Interviewer: The target is a PRC-barrel domain-containing protein from Nitrososphaerota, and the binder is an antibody Fv.

Target sequence: MQSSSEPAVLRWDRVIHKGVRTKDGMPLGNIASEEQDSIVVLGTRSRIYKIPKSRVESFDGSQVLVDIPAQEMGSYRV

Starting design: VH: QVQLVQSGAEVKKPGASVKVSCKAFGYTFTNHVIHWVRQAPGQGLEWVGWIILMIGTTNYAQKFQGRVTMTRDTSISTAYMELSRLRSDDTAVYYCARFVSDEDEFDIWGQGTMVTVSS VL: DIQMTQSPSSVSASVGDRVTIACRASESIGKNLNWYQQRPGKAPQLLIYAASSLESGVPSRFSGSGSGTDFTLTINSLQPEDFATYYCQQESFRTHTFGGGTKLEIK

Folding the sequences together gives this model.
């Protein structure tokens, strides 16, 4: 209960350049930009992902964890 | 089919600026990242920066921070790199490139633009 | 920025030789390391991605290994067309820096 009532990210400007991991722990890439409702992530092999901020589960100061498994990341690819 | 075509060679004096263009053909321009890479005569490849074409967001190598600006004009499918306060060690061929992705078999590189900085 | 250091800067070798080129990252980059080949007057061509995965059409005599900070490109049984300059490139962070290059020359 308590963790679900707290914001996943206090300051979205602090996530720029930070790493992103999928729900299953796979490194996805690094945050290139944050927009009003999404983050833009640049991965390897020129992959660009646009991920809703609502899917961000946590930020520990170093890495952002998204509540999306690696297998589903293709749906968020630009 | 898919190609990047760059503007022609430039000769500049120290202290001037140069703006190199990179026009894309044969694909949806905004869904990609354009990288700029330079190579001084007889030297190695040096990454200058990238621009995410969809949103215009850029990132530059630390060495070029404050001197380089990357932009794009999506209406004409063209990316730009401007380098200011030129000095002789900026003499190089400047490439724009779209690095290989899942949809591609190989990188797409422009033909290069020679920029010569001489007094 | 992550700095990529290649060694050696040049190598002289003969056809049939085995050549090994090293690349070191200033910080851990996992397996996010590419190897490029550049022949004189040509754009670079990707050989290996993800440290060890051969790009399509690349001969099996090329191999890559490593993770973290230390990486190796190996060319087994060197062929005449392999005399070129080789670059490592990292893509794990928001920058995409290249190593200084290794020129492979005929002995």

Where do they meet?

Designer: At a site made mostly of strands. The target's Val40, Leu42, Ile48 and Val78 offer hydrophobic surface to heavy-chain CDR-H1 and CDR-H2, while its Arg45, Arg47 and Arg77 face CDR-H3 and the light chain. Numbering runs sequentially along each chain. All structures and binding changes here are computed, with no measurement to confirm them.

Interviewer: Up, down or flat: binding after heavy-chain p.Glu103Tyr?

Designer: Down, by prediction. This CDR-H3 glutamate forms a salt bridge with target Arg77, which a neutral tyrosine cannot do. That may be the cost, but the variant has no reliable modelled placement.

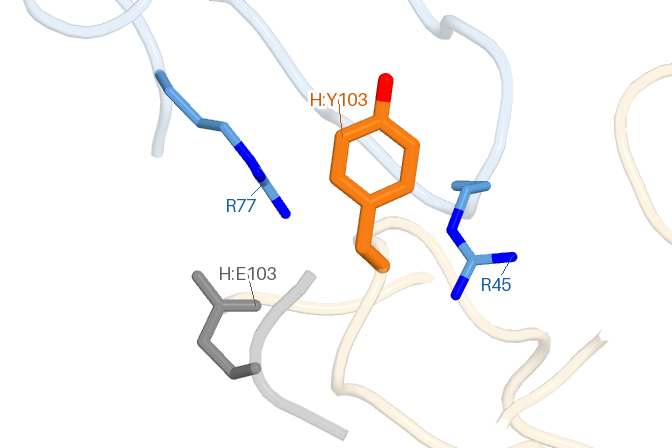
Heavy-chain p.Glu103Tyr is overlaid on the earlier pose near target Arg45 and Arg77, with the old side chain gray, the new one orange and target residues blue. Throughout, dashed lines are the polar contacts of just the one model drawn; the text goes by what most predictions agree on, which may be fewer bonds.

Interviewer: Explain what heavy-chain p.Leu53Pro does to binding.

Designer: It enhances predicted binding, making this variant the incumbent, the design that subsequent substitutions build on. Neither residue at this CDR-H2 position steadily touches the target, so proline may act by restricting the loop's shape. Heavy-chain Val33 and His35 now engage target Ser46, and heavy-chain Ser101 gains a backbone hydrogen bond to target Arg47. Meanwhile, heavy-chain Trp50, Phe99 and Glu103 lose their respective links to target Ala32, Ser46 and Arg77.

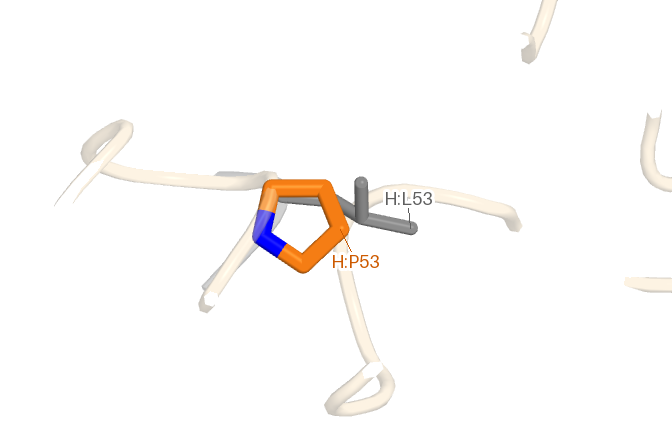
Heavy-chain p.Leu53Pro is shown with no target residue close enough to draw.

Interviewer: Does heavy-chain p.Ile55Leu make the binder stickier?

Designer: No, less sticky in the prediction. Ile55 in CDR-H2 rests against target Val40. Leucine is similarly hydrophobic but branches farther from the backbone, so shape may matter here, though the variant's pose is uncertain.

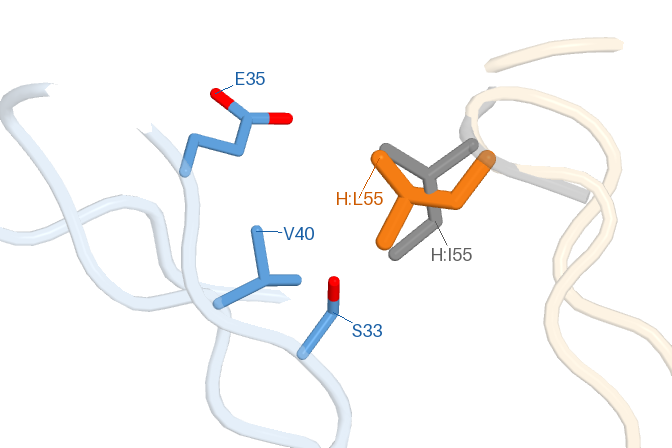
Heavy-chain p.Ile55Leu appears with target Ser33, Glu35 and Val40.

Interviewer: Would heavy-chain p.Asp102Tyr be a step backward?

Designer: Yes, computed binding worsens. Asp102 in CDR-H3 makes a salt bridge with target Arg77. Tyrosine still lies against that arginine, but its bulky, uncharged ring appears to be a poor exchange for the carboxylate.

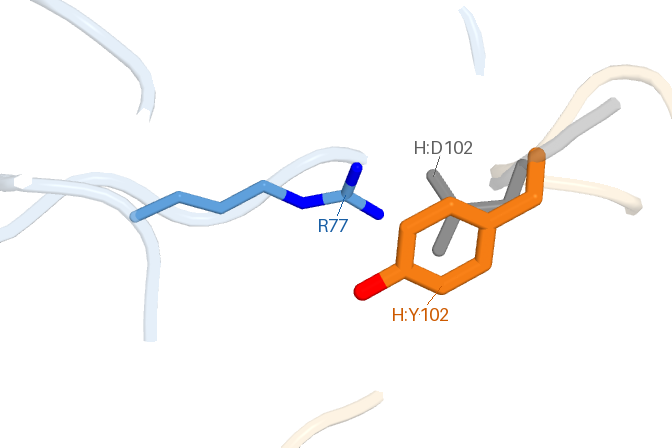
Heavy-chain p.Asp102Tyr is shown beside target Arg77.

Interviewer: If a variant combined heavy-chain p.Asn31Trp/p.Asp102Glu with light-chain p.Tyr49Trp/p.Phe93Gln, would it lose grip?

Designer: Yes, its grip is expected to loosen greatly. In the incumbent, heavy-chain Asn31 and Asp102 meet target Val78 and Arg77, respectively. Light-chain Tyr49 lies against target Arg45, and light-chain Phe93 grazes target Asn30. The tryptophans could crowd the interface, but there is no dependable pose, and no single substitution can be blamed.

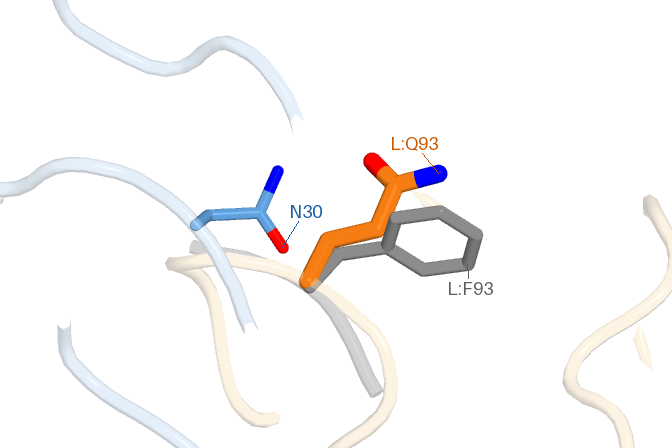
Light-chain p.Phe93Gln is overlaid on the earlier pose beside target Asn30.

Interviewer: Is binding up, down or flat after heavy-chain p.Trp50Pro?

Designer: Far down, as modelled. The CDR-H2 tryptophan sets its broad ring against target Leu42. Proline offers much less surface and lacks a backbone hydrogen-bond donor, so it could harm both the contact and the local fold. Where this variant sits is unresolved.

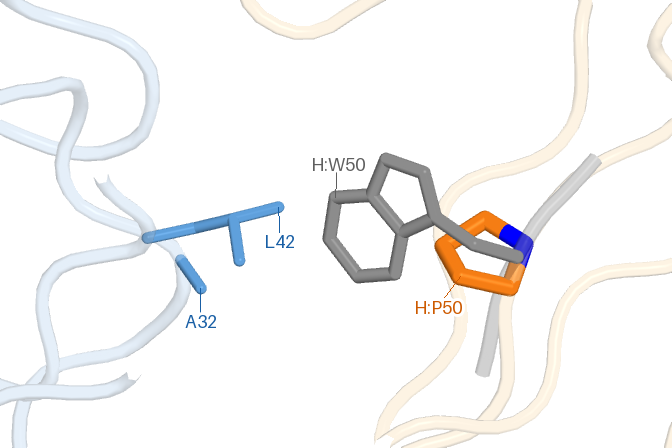
Heavy-chain p.Trp50Pro is overlaid on the earlier pose with target Ala32 and Leu42.

Interviewer: What does light-chain p.His96Asn do to binding?

Designer: It impairs predicted binding. His96 in CDR-L3 just brushes target Ser46, while the smaller asparagine makes no lasting target contact. So faint an interaction offers only a weak explanation.

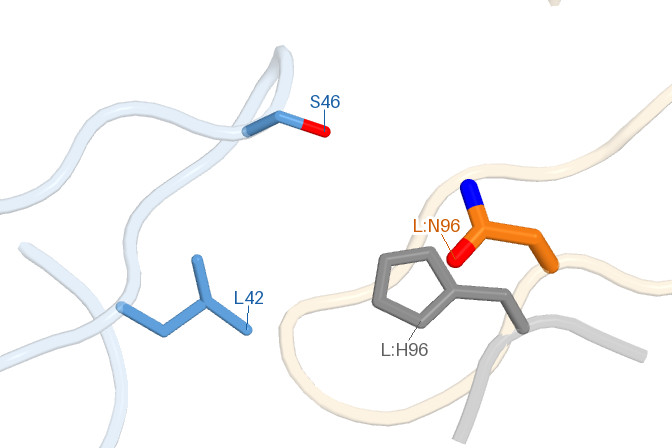
Light-chain p.His96Asn appears with target Leu42 and Ser46.

Interviewer: Does heavy-chain p.Glu103Leu make the binder stickier?

Designer: No, it is computed to be less sticky. In this incumbent, Glu103 only skims target Arg45, so its earlier salt bridge cannot explain the drop. Leucine might disturb the loop or weaken a general attraction to the basic patch, but its placement is unclear.

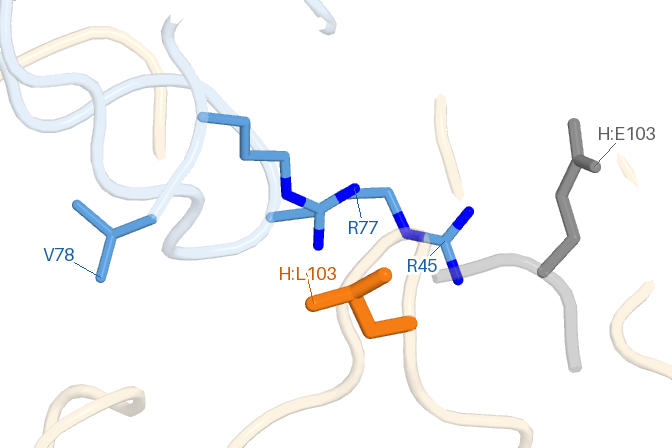
Heavy-chain p.Glu103Leu is overlaid on the earlier pose with target Arg45, Arg77 and Val78.

Interviewer: Would heavy-chain p.Glu103Ser set the binder back?

Designer: Yes, predicted binding worsens, again without a trustworthy pose. Small, polar serine fares poorly near target Arg45, as tyrosine and leucine do, which argues against bulk alone. All three remove a negative charge, and each could also alter the loop's preferred shape.

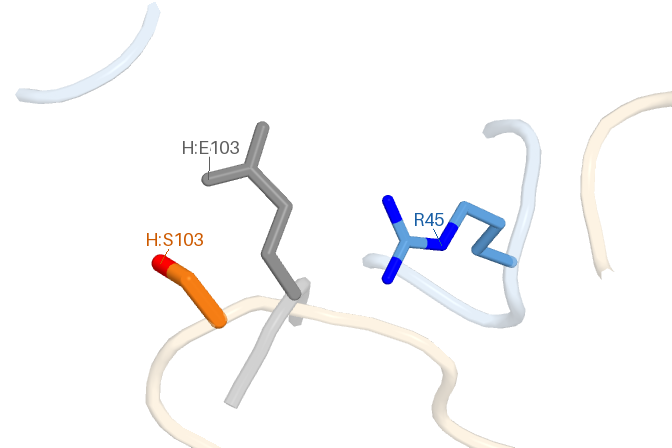
Heavy-chain p.Glu103Ser is shown beside target Arg45.

Interviewer: Would a variant with heavy-chain p.Val33Met/p.Ile55Ala and light-chain p.Tyr49Phe/p.Phe93Trp lose grip?

Designer: Yes, its modelled grip loosens sharply. On the heavy chain, methionine lengthens a side chain fitted against target Ser46 and Ile48, while alanine trims the one meeting target Val40. The light chain loses a hydroxyl near target Arg45 and gains a larger ring near target Asn30. Any of these could contribute, and the variant cannot be placed reliably.

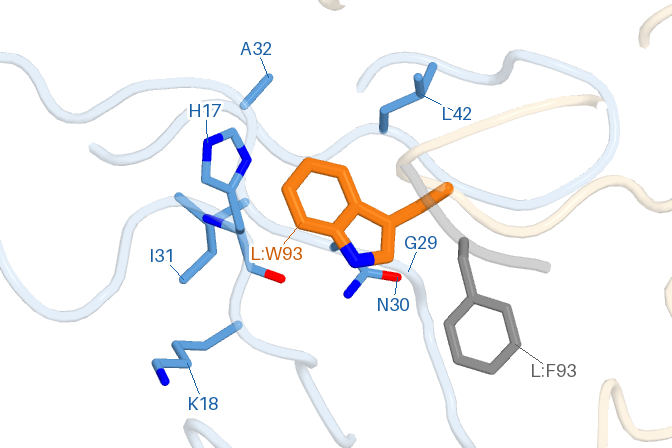
Light-chain p.Phe93Trp is overlaid on the earlier pose among target residues including His17, Asn30, Ile31, Ala32 and Leu42.

Interviewer: Up, down or flat after heavy-chain p.Met54Leu?

Designer: About flat, by prediction, so the incumbent keeps methionine. Met54 in CDR-H2 reaches target Val40 and Val78, whereas leucine retains only Val78. A hydrophobic side chain against Val78 may be enough here.

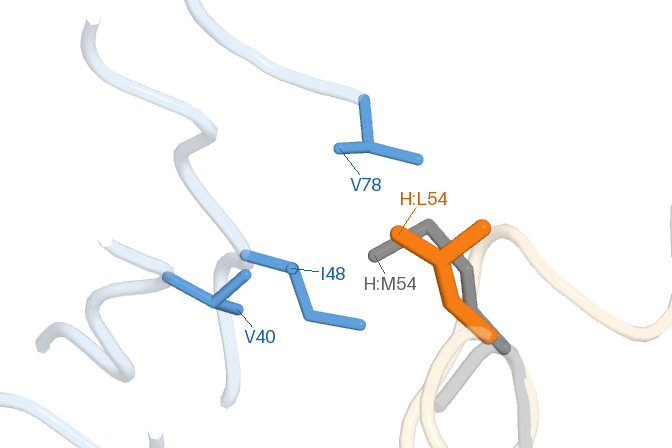
Heavy-chain p.Met54Leu appears with target Val40, Ile48 and Val78.

Interviewer: Explain the effect of light-chain p.Ile29Val.

Designer: It enhances computed binding and joins the incumbent. Neither side chain at this CDR-L1 position holds a steady target contact, but light-chain Glu91 gains a backbone-to-backbone hydrogen bond with target Arg45. The slightly smaller valine may let neighbouring loops settle differently.

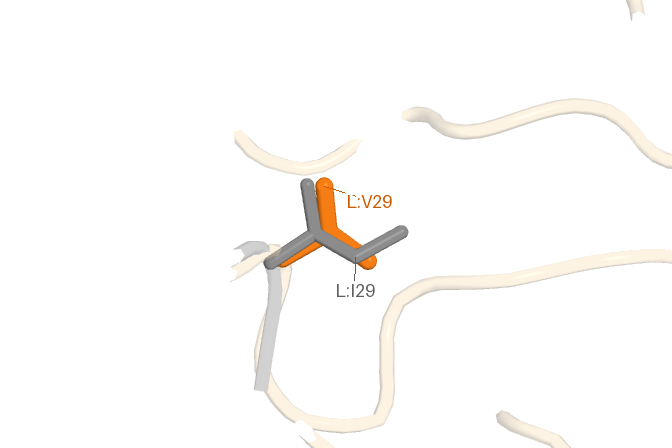
Light-chain p.Ile29Val is shown with the old binder overlaid on the new pose and no target residue near enough to draw.

Interviewer: Does heavy-chain p.Glu103Pro/p.Phe106Gly together with light-chain p.Thr95Ser/p.His96Asn make the binder stickier?

Designer: Yes, stickier in the prediction, and all four substitutions carry forward. Heavy-chain Pro103 lightly touches target Arg45 and Arg47, while the other new residues have no consistent target contact.

Elsewhere, heavy-chain Asp102 adds a salt bridge to target Arg47, and heavy-chain Ser101 trades a hydrogen bond with target Arg77 for one to the backbone of target Arg45. Light-chain Phe93 meets target His17, light-chain Asn32 leaves target Thr44, and light-chain Glu91 loses its backbone bond.

Rigid proline and flexible glycine may reshape CDR-H3, but no substitution earns individual credit. The group succeeds despite including light-chain p.His96Asn and replacing heavy-chain Glu103, both unfavorable in earlier variants, so context seems to matter.

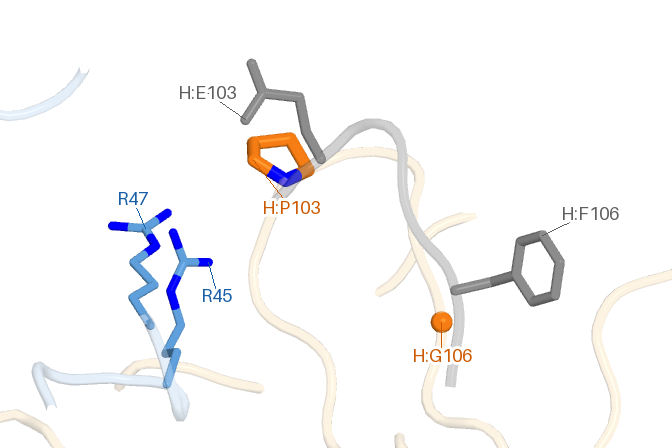
Heavy-chain p.Glu103Pro/p.Phe106Gly appears with target Arg45 and Arg47.

Interviewer: Would light-chain p.Glu91Ser be a step backward?

Designer: Yes, a large one in predicted binding. Glu91 in CDR-L3 only grazes target Arg45 and Ser46. Serine makes a backbone-to-backbone hydrogen bond with that arginine, and light-chain Asn32 regains target Thr44. However, heavy-chain Ser101 loses its bond to the Arg45 backbone, and light-chain Tyr49 and Phe93 come away from target Arg45 and His17. The glutamate's charge or length may help organize this region.

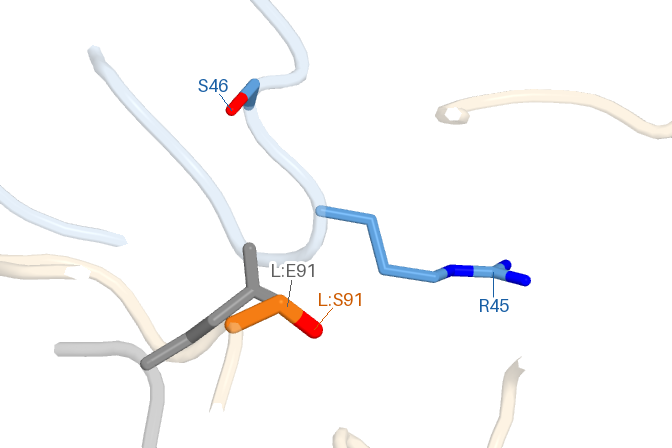
Light-chain p.Glu91Ser is shown with target Arg45 and Ser46.

Interviewer: If the heavy-chain p.Asp102Gly variant were made, would it lose grip?

Designer: No, its expected grip stays about the same, and the incumbent keeps aspartate. Glycine gives up the salt bridges to target Arg47 and Arg77. But heavy-chain Glu105 now pairs with Arg77, and heavy-chain Ser101 shifts a hydrogen bond there from the target's Arg45 backbone. These neighbours plausibly compensate. Tyrosine's earlier penalty may therefore reflect its bulk or the different surrounding loop as much as lost charge.

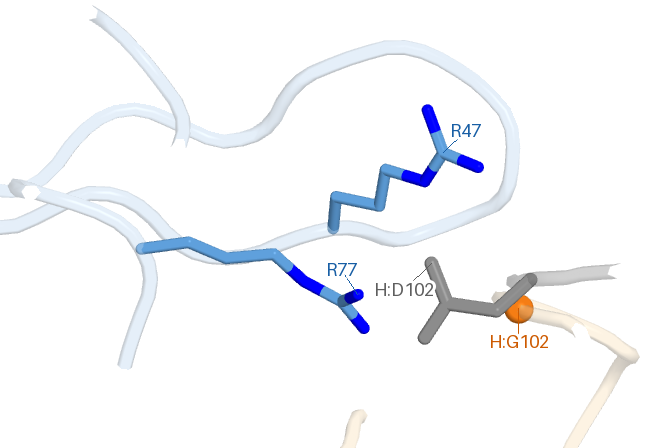
Heavy-chain p.Asp102Gly appears with target Arg47 and Arg77.

Interviewer: Up, down or flat: binding after heavy-chain p.Val100Ile?

Designer: Up, as computed, and this becomes the incumbent. Both side chains make only glancing contact with target Arg45. Heavy-chain Glu105 gains a salt bridge to target Arg77, while heavy-chain Ser101 loses a hydrogen bond to the target's Arg45 backbone. The extra carbon may nudge CDR-H3 into a better position for charge pairing.

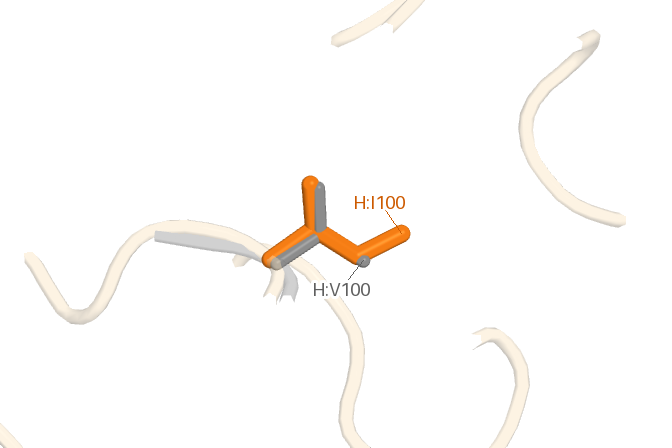
Heavy-chain p.Val100Ile is shown with no target residue close enough to draw.

Interviewer: Explain what light-chain p.Tyr49Gln does to binding.

Designer: It severely impairs predicted binding. This framework tyrosine lies against target Arg45. Glutamine keeps that contact and adds a hydrogen bond, light-chain Glu91 forms a salt bridge with the same arginine, and heavy-chain Ile52 meets target Leu42. Yet heavy-chain Ser101 loses a backbone hydrogen bond with Arg45, and heavy-chain Glu105 parts from target Arg77. An aromatic face suits arginine's flat, charged end, and the new contacts apparently cannot make up for these losses.

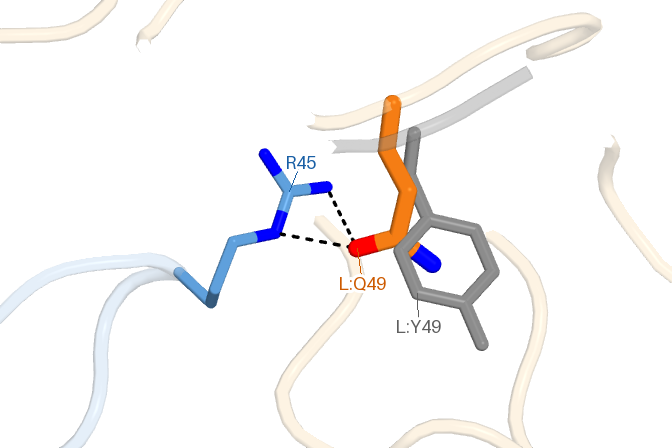
Light-chain p.Tyr49Gln is shown beside target Arg45.

Interviewer: Which design is best overall?

Designer: The one carrying heavy-chain p.Leu53Pro/p.Val100Ile/p.Glu103Pro/p.Phe106Gly and light-chain p.Ile29Val/p.Thr95Ser/p.His96Asn. It is predicted to bind far better than the starting design, with a confidently modelled interface.

Its sequence: VH: QVQLVQSGAEVKKPGASVKVSCKAFGYTFTNHVIHWVRQAPGQGLEWVGWIIPMIGTTNYAQKFQGRVTMTRDTSISTAYMELSRLRSDDTAVYYCARFISDPDEGDIWGQGTMVTVSS VL: DIQMTQSPSSVSASVGDRVTIACRASESVGKNLNWYQQRPGKAPQLLIYAASSLESGVPSRFSGSGSGTDFTLTINSLQPEDFATYYCQQESFRSNTFGGGTKLEIK

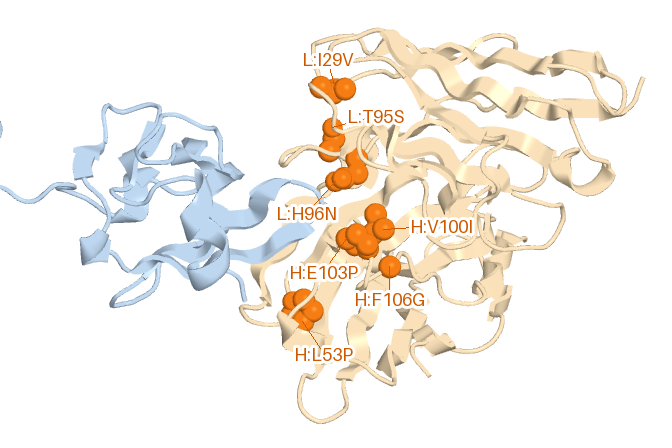
The whole final complex shows the target in pale blue and the binder in pale orange, with side chains that differ from the start as orange spheres.

Interviewer: So what does this target want from a binder?

Designer: The predictions favor well-fitted hydrophobic side chains over its nonpolar surface. Heavy-chain Val33 meets target Ile48, heavy-chain Trp50 covers target Leu42, and heavy-chain Ile55 rests on target Val40. Either methionine or leucine serves at heavy-chain position 54, against target Val78. Light-chain Phe93 spreads its ring across target His17, Asn30, Ile31, Ala32 and Leu42.

At the basic patch, they favor an aromatic light-chain Tyr49 against target Arg45, with light-chain Glu91 nearby. Heavy-chain Asp102 and Glu105 supply negative charge for target Arg47 and Arg77, although Asp102 can give way to glycine in at least one setting. Heavy-chain His35 hydrogen-bonds to target Ser46, and heavy-chain Ser101 makes backbone bonds with target Arg45 and Arg47.

They disfavor proline at heavy-chain position 50, leucine at 55 and tyrosine at 102, along with tyrosine, leucine or serine alone at 103. On the light chain, glutamine at 49 and serine at 91 are especially costly. The predicted gains come from positions with little or no direct target contact, which suggests keeping the main contact residues and adjusting the loops that present them.